# Mutational analysis of a minibinder against a Serratia TraY domain-containing protein

The binder covers a surface of helices and loops on a TraY domain-containing protein from Serratia, where exposed leucines, isoleucines and a phenylalanine lie among acidic and polar side chains. All structures and binding effects described here are computed, not measured.

Target sequence: MKNKKSKSEHEYPAIRITIDISSDTNRKLSLSAKRSGRAKRQEAGIRLSDHLDSFIDISTDAIQLSKLQLEPDAEYPAISITVDISPETNRKLSLSAKRWGRAKRQEAGIRLDHHLDIITDIATEGKRFLR

Starting binder, 65 residues: MSEEQREALESFKKGFAKEAIYLAKKYKELKAEGGDKEELEAIKIAVKIYVKLVNKIGYILTVFN

Co-folded model of the target and the binder:
């Protein structure tokens, strides 16, 4: 059992990852970033960090539903975005991806899309708009 | 939350997930047949709503454990 958390920053540095996101995820992210006044990259990073803090794993239903493919929105194409993630977020993401046999980029994309469905707006540093 | 409430939410979540999957299949079938664009758009919207409902219920089950 891992009870030695002080060494994780040496094994999991801050990194920049590229996440492929669907048309629908891009639409939700774009609108969310606009509402918050943040760049899409910043919005994605905050939401990913918060999701990893809140959910150890994503339910089977959510994973299955994340694979549904529908005609893309011409206004919001599928795109790739680059997100800066902290050492702690990288650690959680890496372990989560490993547990489920997914690439980190895939895990991040699924978690970002899920977060956009459940948390309408989020404050900096992971505070949720749930009052 | 009570066990009864949790079971009800789990049941609703599973039902909505099945609806999303079913409608996504119908979308692909109708699109392949050259179906009506308005019907295709309505089905697409319905799928997104069911997926959102599943995800929101899942969140409630996690938060109010």
């Amino acid at each position: 059992m891992k009870n030695k958390k002080s060494k994780s920053e040496h094994e999991y540095p801050a990194i920049r990852i590229t996440i492929d996101i669907s048309s629908d995820t891009n639409r939700k992210l774009s609108l969310s970033a606009k509402r918050s006044g943040r760049a899409k990259r910043q919005e994605a990073g905050i939401r990913l960090s918060d999701h990893l803090d809140s959910f150890i794993d994503i339910s089977t239903d959510a994973i299955q539903l994340s694979k549904l493919q529908l005609e893309p929105d011409a206004e919001y194409p599928a795109i790739s975005i680059t997100v800066d993630i902290s050492p702690e977020t990288n650690r959680k993401l890496s372990l989560s991806a490993k547990r489920w046999g997914r690439a980190k980029r895939q895990e991040a994309g699924i978690r970002l899309d899920h977060h956009l469905d459940i948390i309408t707006d989020i404050a900096t540093e992971g505070k949720r708009f749930l009052r | 939350m009570s066990e009864e409430q949790r079971e009800a939410l789990e049941s609703f979540k599973k039902g909505f997930a099945k609806e999303a999957i079913y409608l996504a299949k119908k979308y692909k079938e109708l699109k392949a047949e050259g179906g009506d664009k308005e019907e295709l758009e309505a089905i697409k919207i319905a799928v997104k709503i069911y997926v959102k409902l599943v995800n929101k219920i899942g969140y409630i089950l996690t938060v109010f454990n």

The binder engages the target through two helices. Mutations always refer to the binder, and each mutant is compared with the baseline, the best design up to that point.

## 1. K13->Q, Y27->P, N55->K

In helix 1, K13 grazes target S59 and D61, while Y27 rests against target L70 and E71. In helix 2, N55 contacts target H114 and hydrogen-bonds to D117. The predicted result is a setback, and the baseline stands. The mutant has no reliable placement. Proline may disrupt helix 1, but no mutation is isolated.

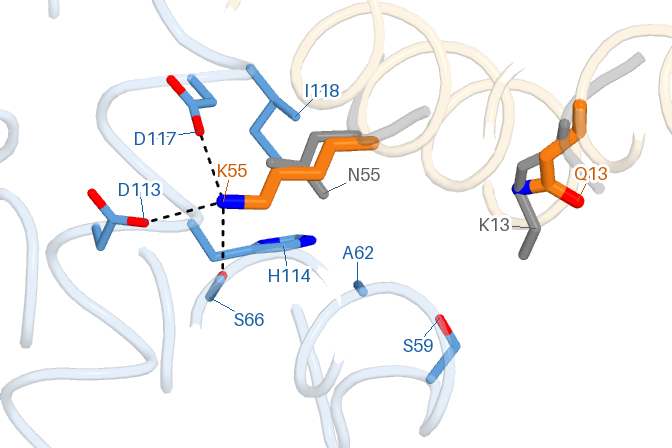
N55->K and K13->Q near target S59, H114 and D117, with old side chains gray, new ones orange and target residues blue. Each close-up shows one of several predicted models, with close polar atoms joined by dashes; only those that persist from model to model count as bonds in the text.

## 2. K14->M

K14, in helix 1, only brushes target D61. Methionine is predicted to be neutral for binding and is not retained. It makes no consistent target contact, and binder K56 loses touch with target I118, so neither interaction appears essential here.

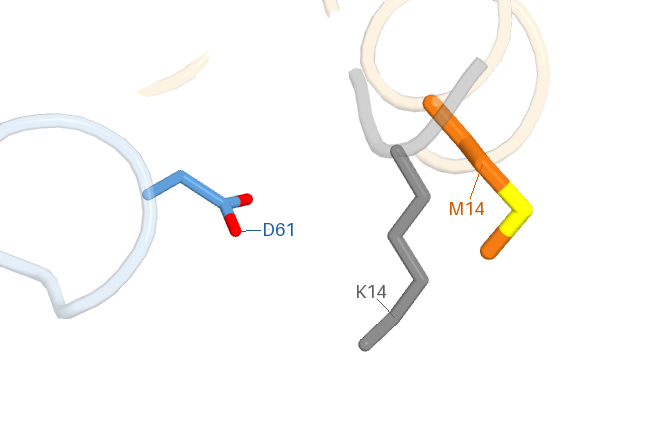
K14->M beside target D61.

## 3. V54->L

V54, in helix 2, sits against target L65. The change greatly decreases predicted affinity and is discarded. No dependable complex emerges, suggesting that the site has little room for a longer side chain.

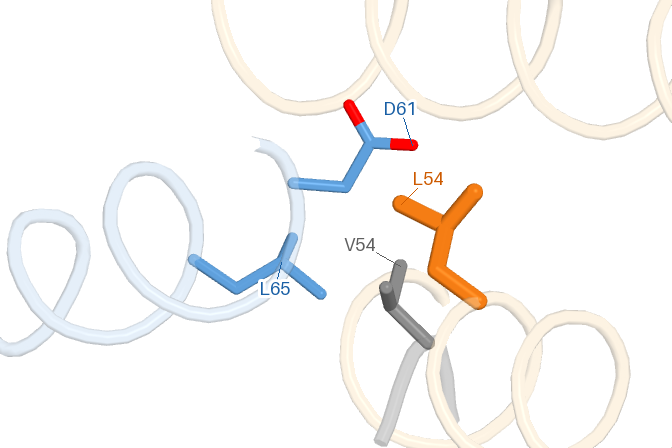
V54->L with target D61 and L65.

## 4. A17->E, Y27->W

A17, in helix 1, touches target D61, and Y27 lies on target L70 and E71. Modelled binding moves neither up nor down, leaving the baseline in place. W27 keeps the tyrosine's partners, while E17 brings a negative charge near D61. Binder I21 and K56 lose contact with target L65 and I118, respectively. Opposing effects could be cancelling.

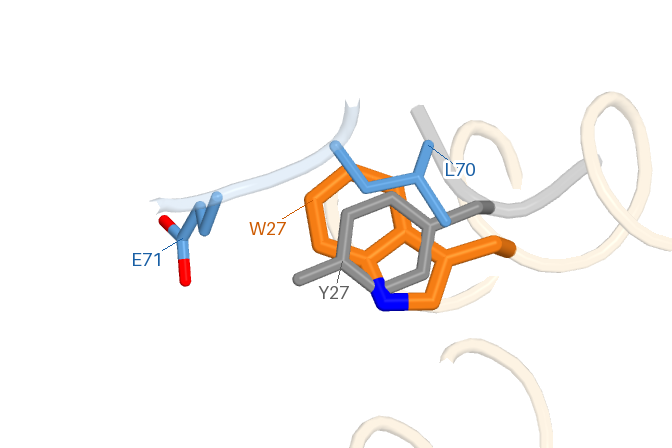
Y27->W beside target L70 and E71.

## 5. A17->L, Y59->F

A17 contacts target D61, while Y59, in helix 2, meets a hydrophobic patch of target F55, I118, I119 and L130. The pair is a predicted improvement and becomes the baseline. L17 reaches target L65, although the I21 and K56 contacts lost in mutant 4 disappear again. F59 keeps the tyrosine's partners, and shedding the hydroxyl may suit this nonpolar patch, but the contributions are not separated.

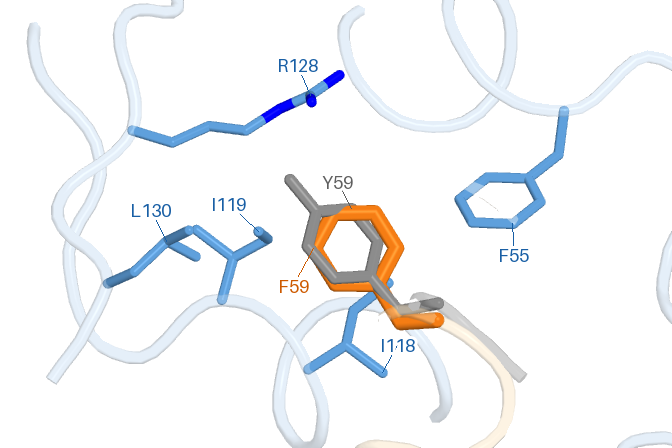
Y59->F among target F55, I118, I119 and L130.

## 6. Y27->L, G58->D, T62->N

Y27 lies against target L70 and E71. In helix 2, G58 has no consistent partner and T62 skims target F55. The mutations are predicted to benefit binding, and all are carried forward. D58 hydrogen-bonds to target S59 and H114, and N62 contacts F55 while hydrogen-bonding to the backbone of target S54. L27 only grazes L70. The added polar bonds plausibly explain the gain, though no mutation is tested alone.

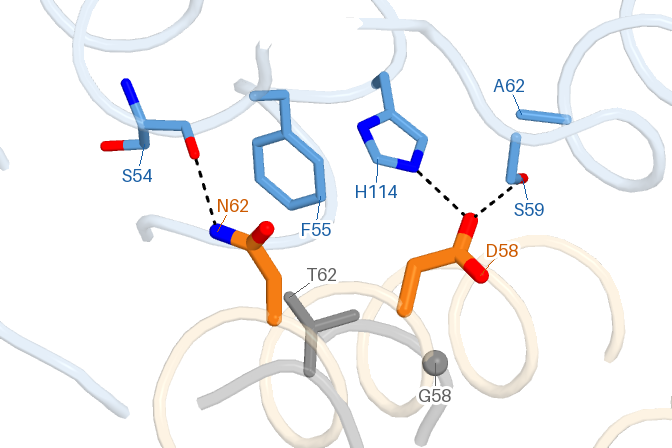
G58->D and T62->N with target S54, F55, S59 and H114.

## 7. K14->V, D58->E

K14 now forms a salt bridge with target D61, and D58 bonds to target S59 and H114. Predicted affinity drops sharply, so both residues stay. The mutant cannot be placed with confidence. Loss of the salt bridge or the extra length of glutamate could be responsible.

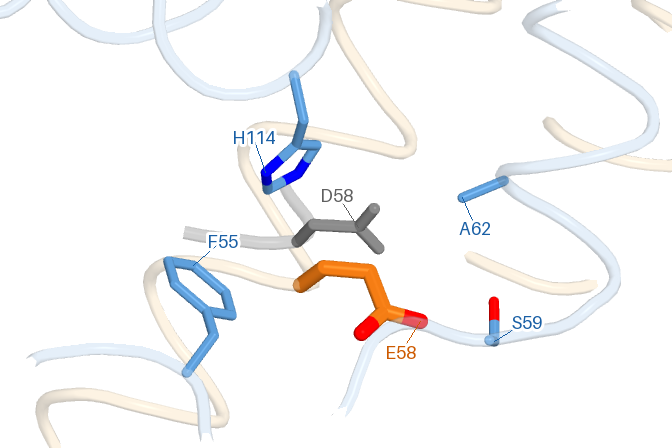
D58->E near target S59 and H114.

## 8. I21->R

I21, in helix 1, leans on target Q64. Modelled binding moves far downward, and isoleucine is kept. R21 does hydrogen-bond to Q64, but this apparently cannot compensate for placing a long, charged side chain near the target's leucines.

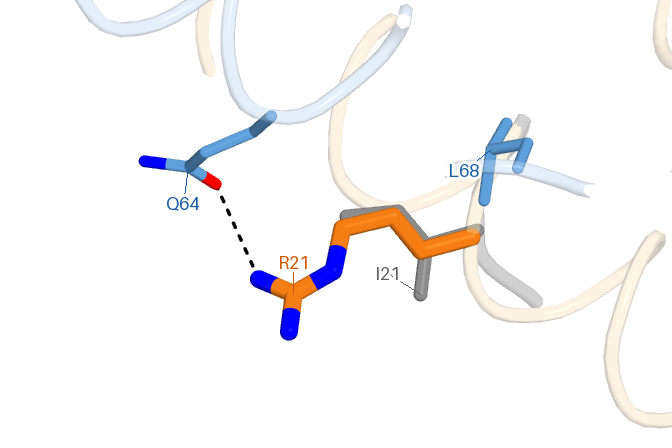
I21->R with target Q64 and L68.

## 9. V54->A

V54 supplies hydrophobic contact with target L65. The prediction is a large setback, and the baseline is unchanged. A54 scarcely reaches L65, and binder E10 comes near the like-charged target D61. Together with mutant 3, this suggests a site closely fitted to valine.

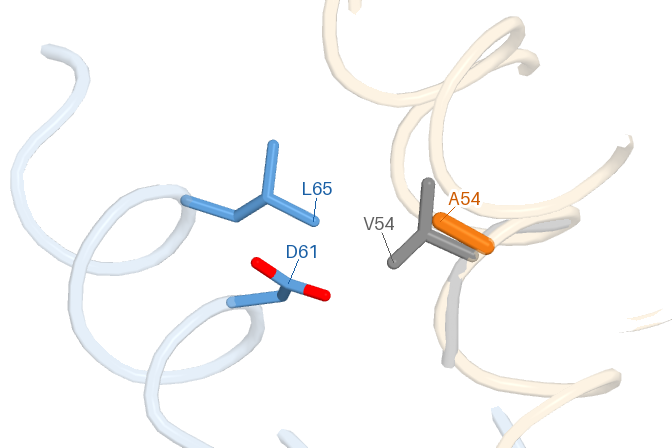
V54->A beside target D61 and L65.

## 10. K44->V, V54->K, N62->W

K44, in helix 2, contacts target L70 and hydrogen-bonds to the E71 backbone. V54 meets target L65, and N62 bonds to the target S54 backbone. The combination is predicted to be highly detrimental and is dropped. The binder shifts: V44 touches target L68 and L70, K54 leaves L65 to graze target S59, and W62 preserves the backbone bond. Position 54 is a likely culprit given its earlier sensitivity, though not a proven one.

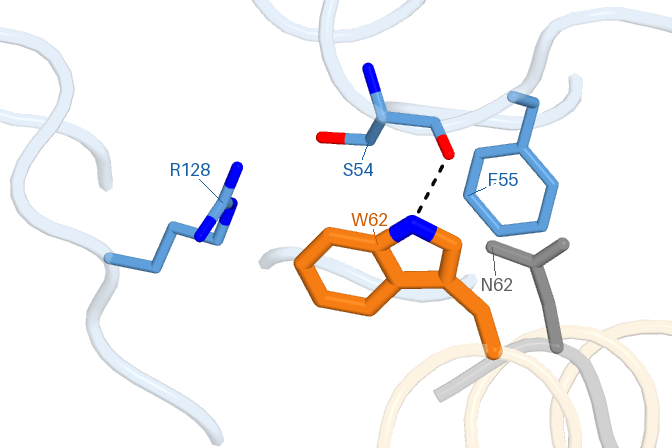
N62->W with target S54, F55 and R128.

## 11. L27->V

L27 makes only glancing contact with target L70. Valine strongly decreases predicted affinity and is rejected. V27 has no stable partner, and binder K44 trades its bond to the target E71 backbone for a salt bridge with that residue. These modest changes hardly explain the loss; valine's poor helix propensity may contribute.

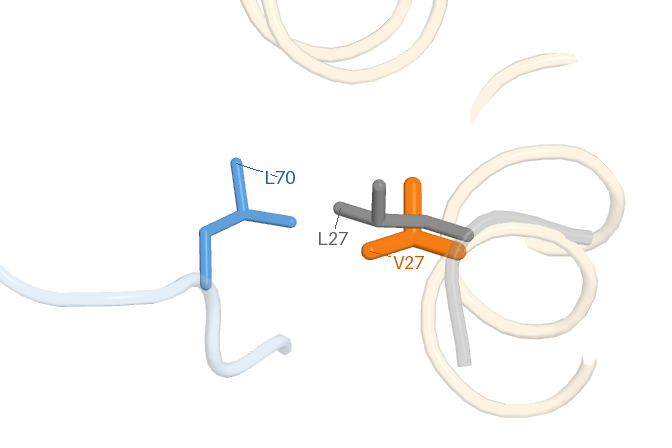
L27->V beside target L70.

## 12. L17->A

L17 rests on target D61 and L65. With the original alanine restored, modelled binding moves upward, giving a new baseline. A17 keeps both partners and binder I21 regains L65, so the smaller residue probably lets helix 1 settle better. This also hints that Y59->F drove the gain in mutant 5.

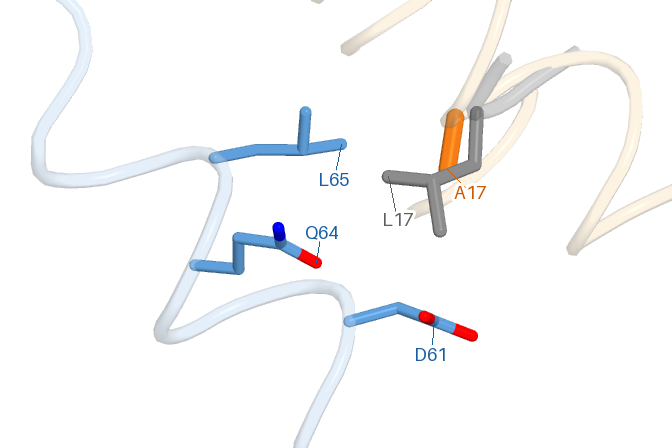
L17->A with target D61, Q64 and L65.

## 13. K56->Q, D58->E, F59->Y

K56, in helix 2, hydrogen-bonds to the target D117 backbone, D58 bonds to target S59 and H114, and F59 occupies the hydrophobic patch. The computed outcome is a major setback, and none is adopted. Q56 loses the backbone bond, E58 holds S59 but not H114, and Y59 no longer reaches target I119 or L130. Any of these losses could matter.

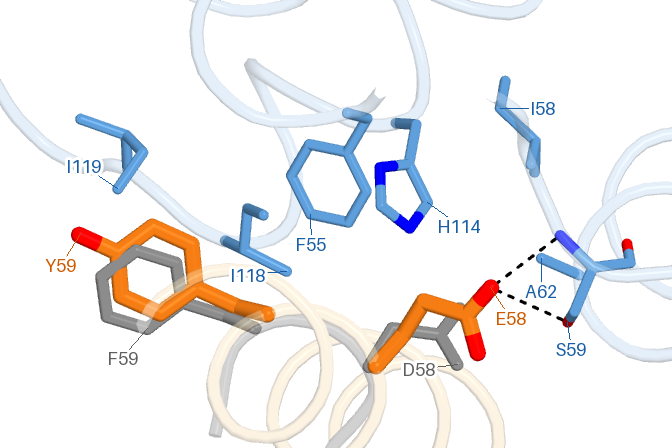
F59->Y and D58->E near target F55, S59, H114, I118 and I119.

## 14. A24->S, K31->R, N55->L

In helix 1, A24 touches target L68 and K31 forms a salt bridge with target E71. N55 hydrogen-bonds to target D117. The set is predicted to harm binding severely and is not kept. S24 and R31 preserve their interactions. L55 adds contact with target A62 and I118 but cannot bond to D117, and binder K56 and K44 lose their bonds to the D117 and E71 backbones. The lost polar bonds may outweigh the extra packing.

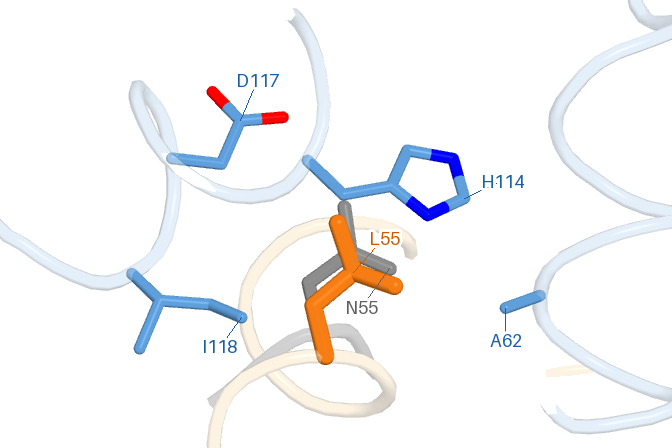
N55->L among target A62, H114, D117 and I118.

## 15. A17->W, D58->F

A17 fits against target D61 and L65, while D58 bonds to target S59 and H114. Predicted affinity falls steeply, and the baseline holds. No credible binding mode is found. Either aromatic ring could crowd the interface, and phenylalanine cannot replace the aspartate's hydrogen bonds.

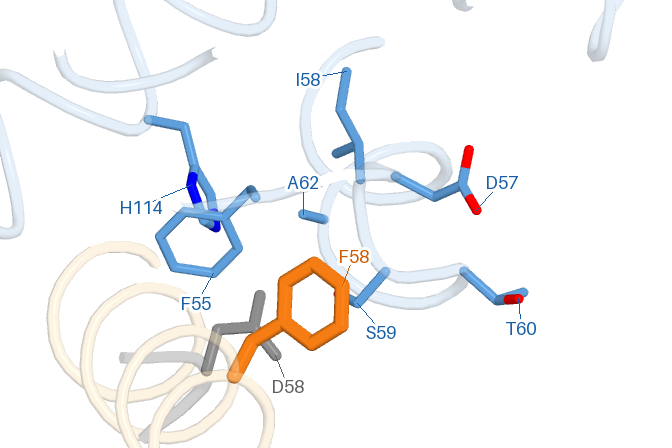
D58->F near target F55, S59 and H114, with the mutant laid onto the baseline's pose.

## 16. K13->F, N55->H

K13 now forms a salt bridge with target D61, and N55 engages target H114 and D117. Modelled binding moves far below the baseline, which is retained. F13 touches target S59 and D61 without pairing charges, whereas H55 keeps the asparagine's partners and hydrogen bond. The missing salt bridge is a plausible cause, but histidine's bulk cannot be excluded.

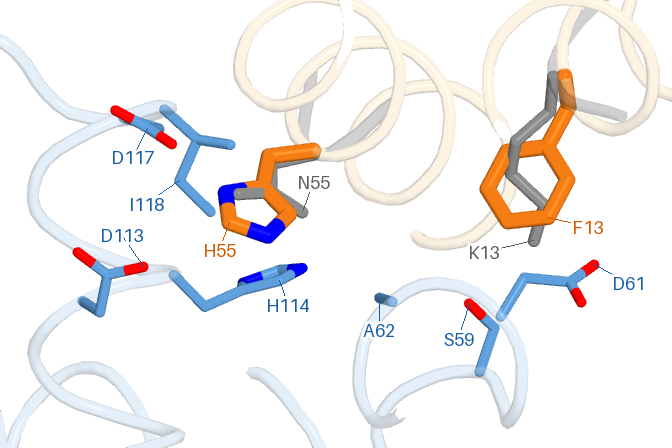
N55->H and K13->F with target S59, D61, H114 and D117.

## 17. I21->V

I21 contacts target Q64 and L65. The prediction is a neutral change, and isoleucine stays. V21 touches both more lightly, suggesting that a smaller nonpolar residue is tolerable where arginine is not.

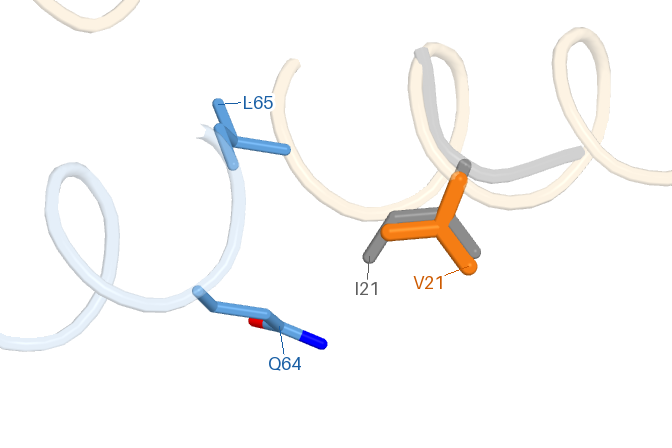
I21->V beside target Q64 and L65.

## 18. K52->Q

K52, in helix 2, lies against target D117. Glutamine is predicted to be neutral for binding and is not carried forward. Q52 maintains the contact, so positive charge seems dispensable here.

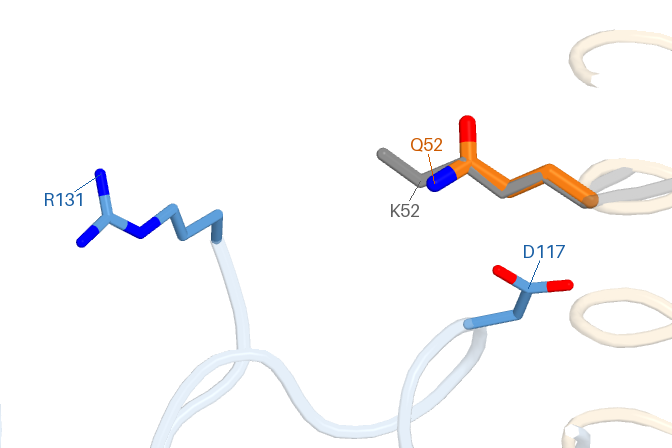
K52->Q with target D117 and R131.

## Final design and target preferences

The best design is mutant 12, which differs from the start by Y27->L, G58->D, Y59->F and T62->N. It is predicted to bind far better, with a confidently modelled interface.

Final sequence: MSEEQREALESFKKGFAKEAIYLAKKLKELKAEGGDKEELEAIKIAVKIYVKLVNKIDFILNVFN

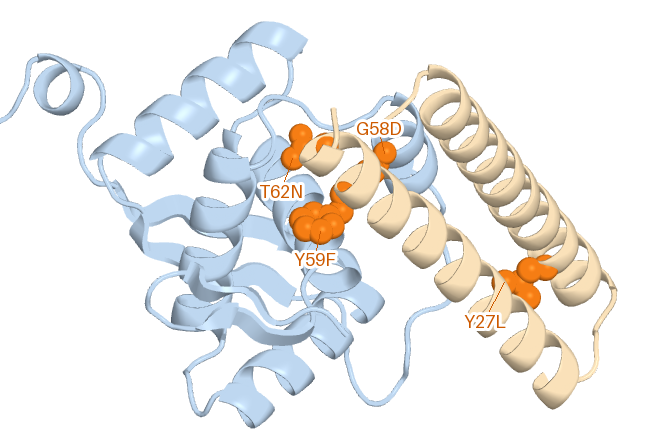
The final complex, with the target pale blue, the binder pale orange and side chains that differ from the start as orange spheres.

The predictions favor closely fitted nonpolar residues along target L65, L68 and L70. Around L65, this means valine at binder position 54, alanine at 17, and isoleucine or valine at 21. Phenylalanine at binder position 59 suits the patch of target F55, I118, I119 and L130.

The favored polar contacts, inferred from combined mutations, are binder D58 with target S59 and H114, binder N55 with target D117, and binder N62 with the target S54 backbone. Binder lysines 13, 31 and 48 pair with target D61, E71 and D24, respectively, while position 52 appears to need no charge.

The predictions most clearly disfavor enlarging or shrinking binder V54, arginine at 21 and valine at 27. Replacing D58 or N55 also appears risky, although every such mutant carries other changes.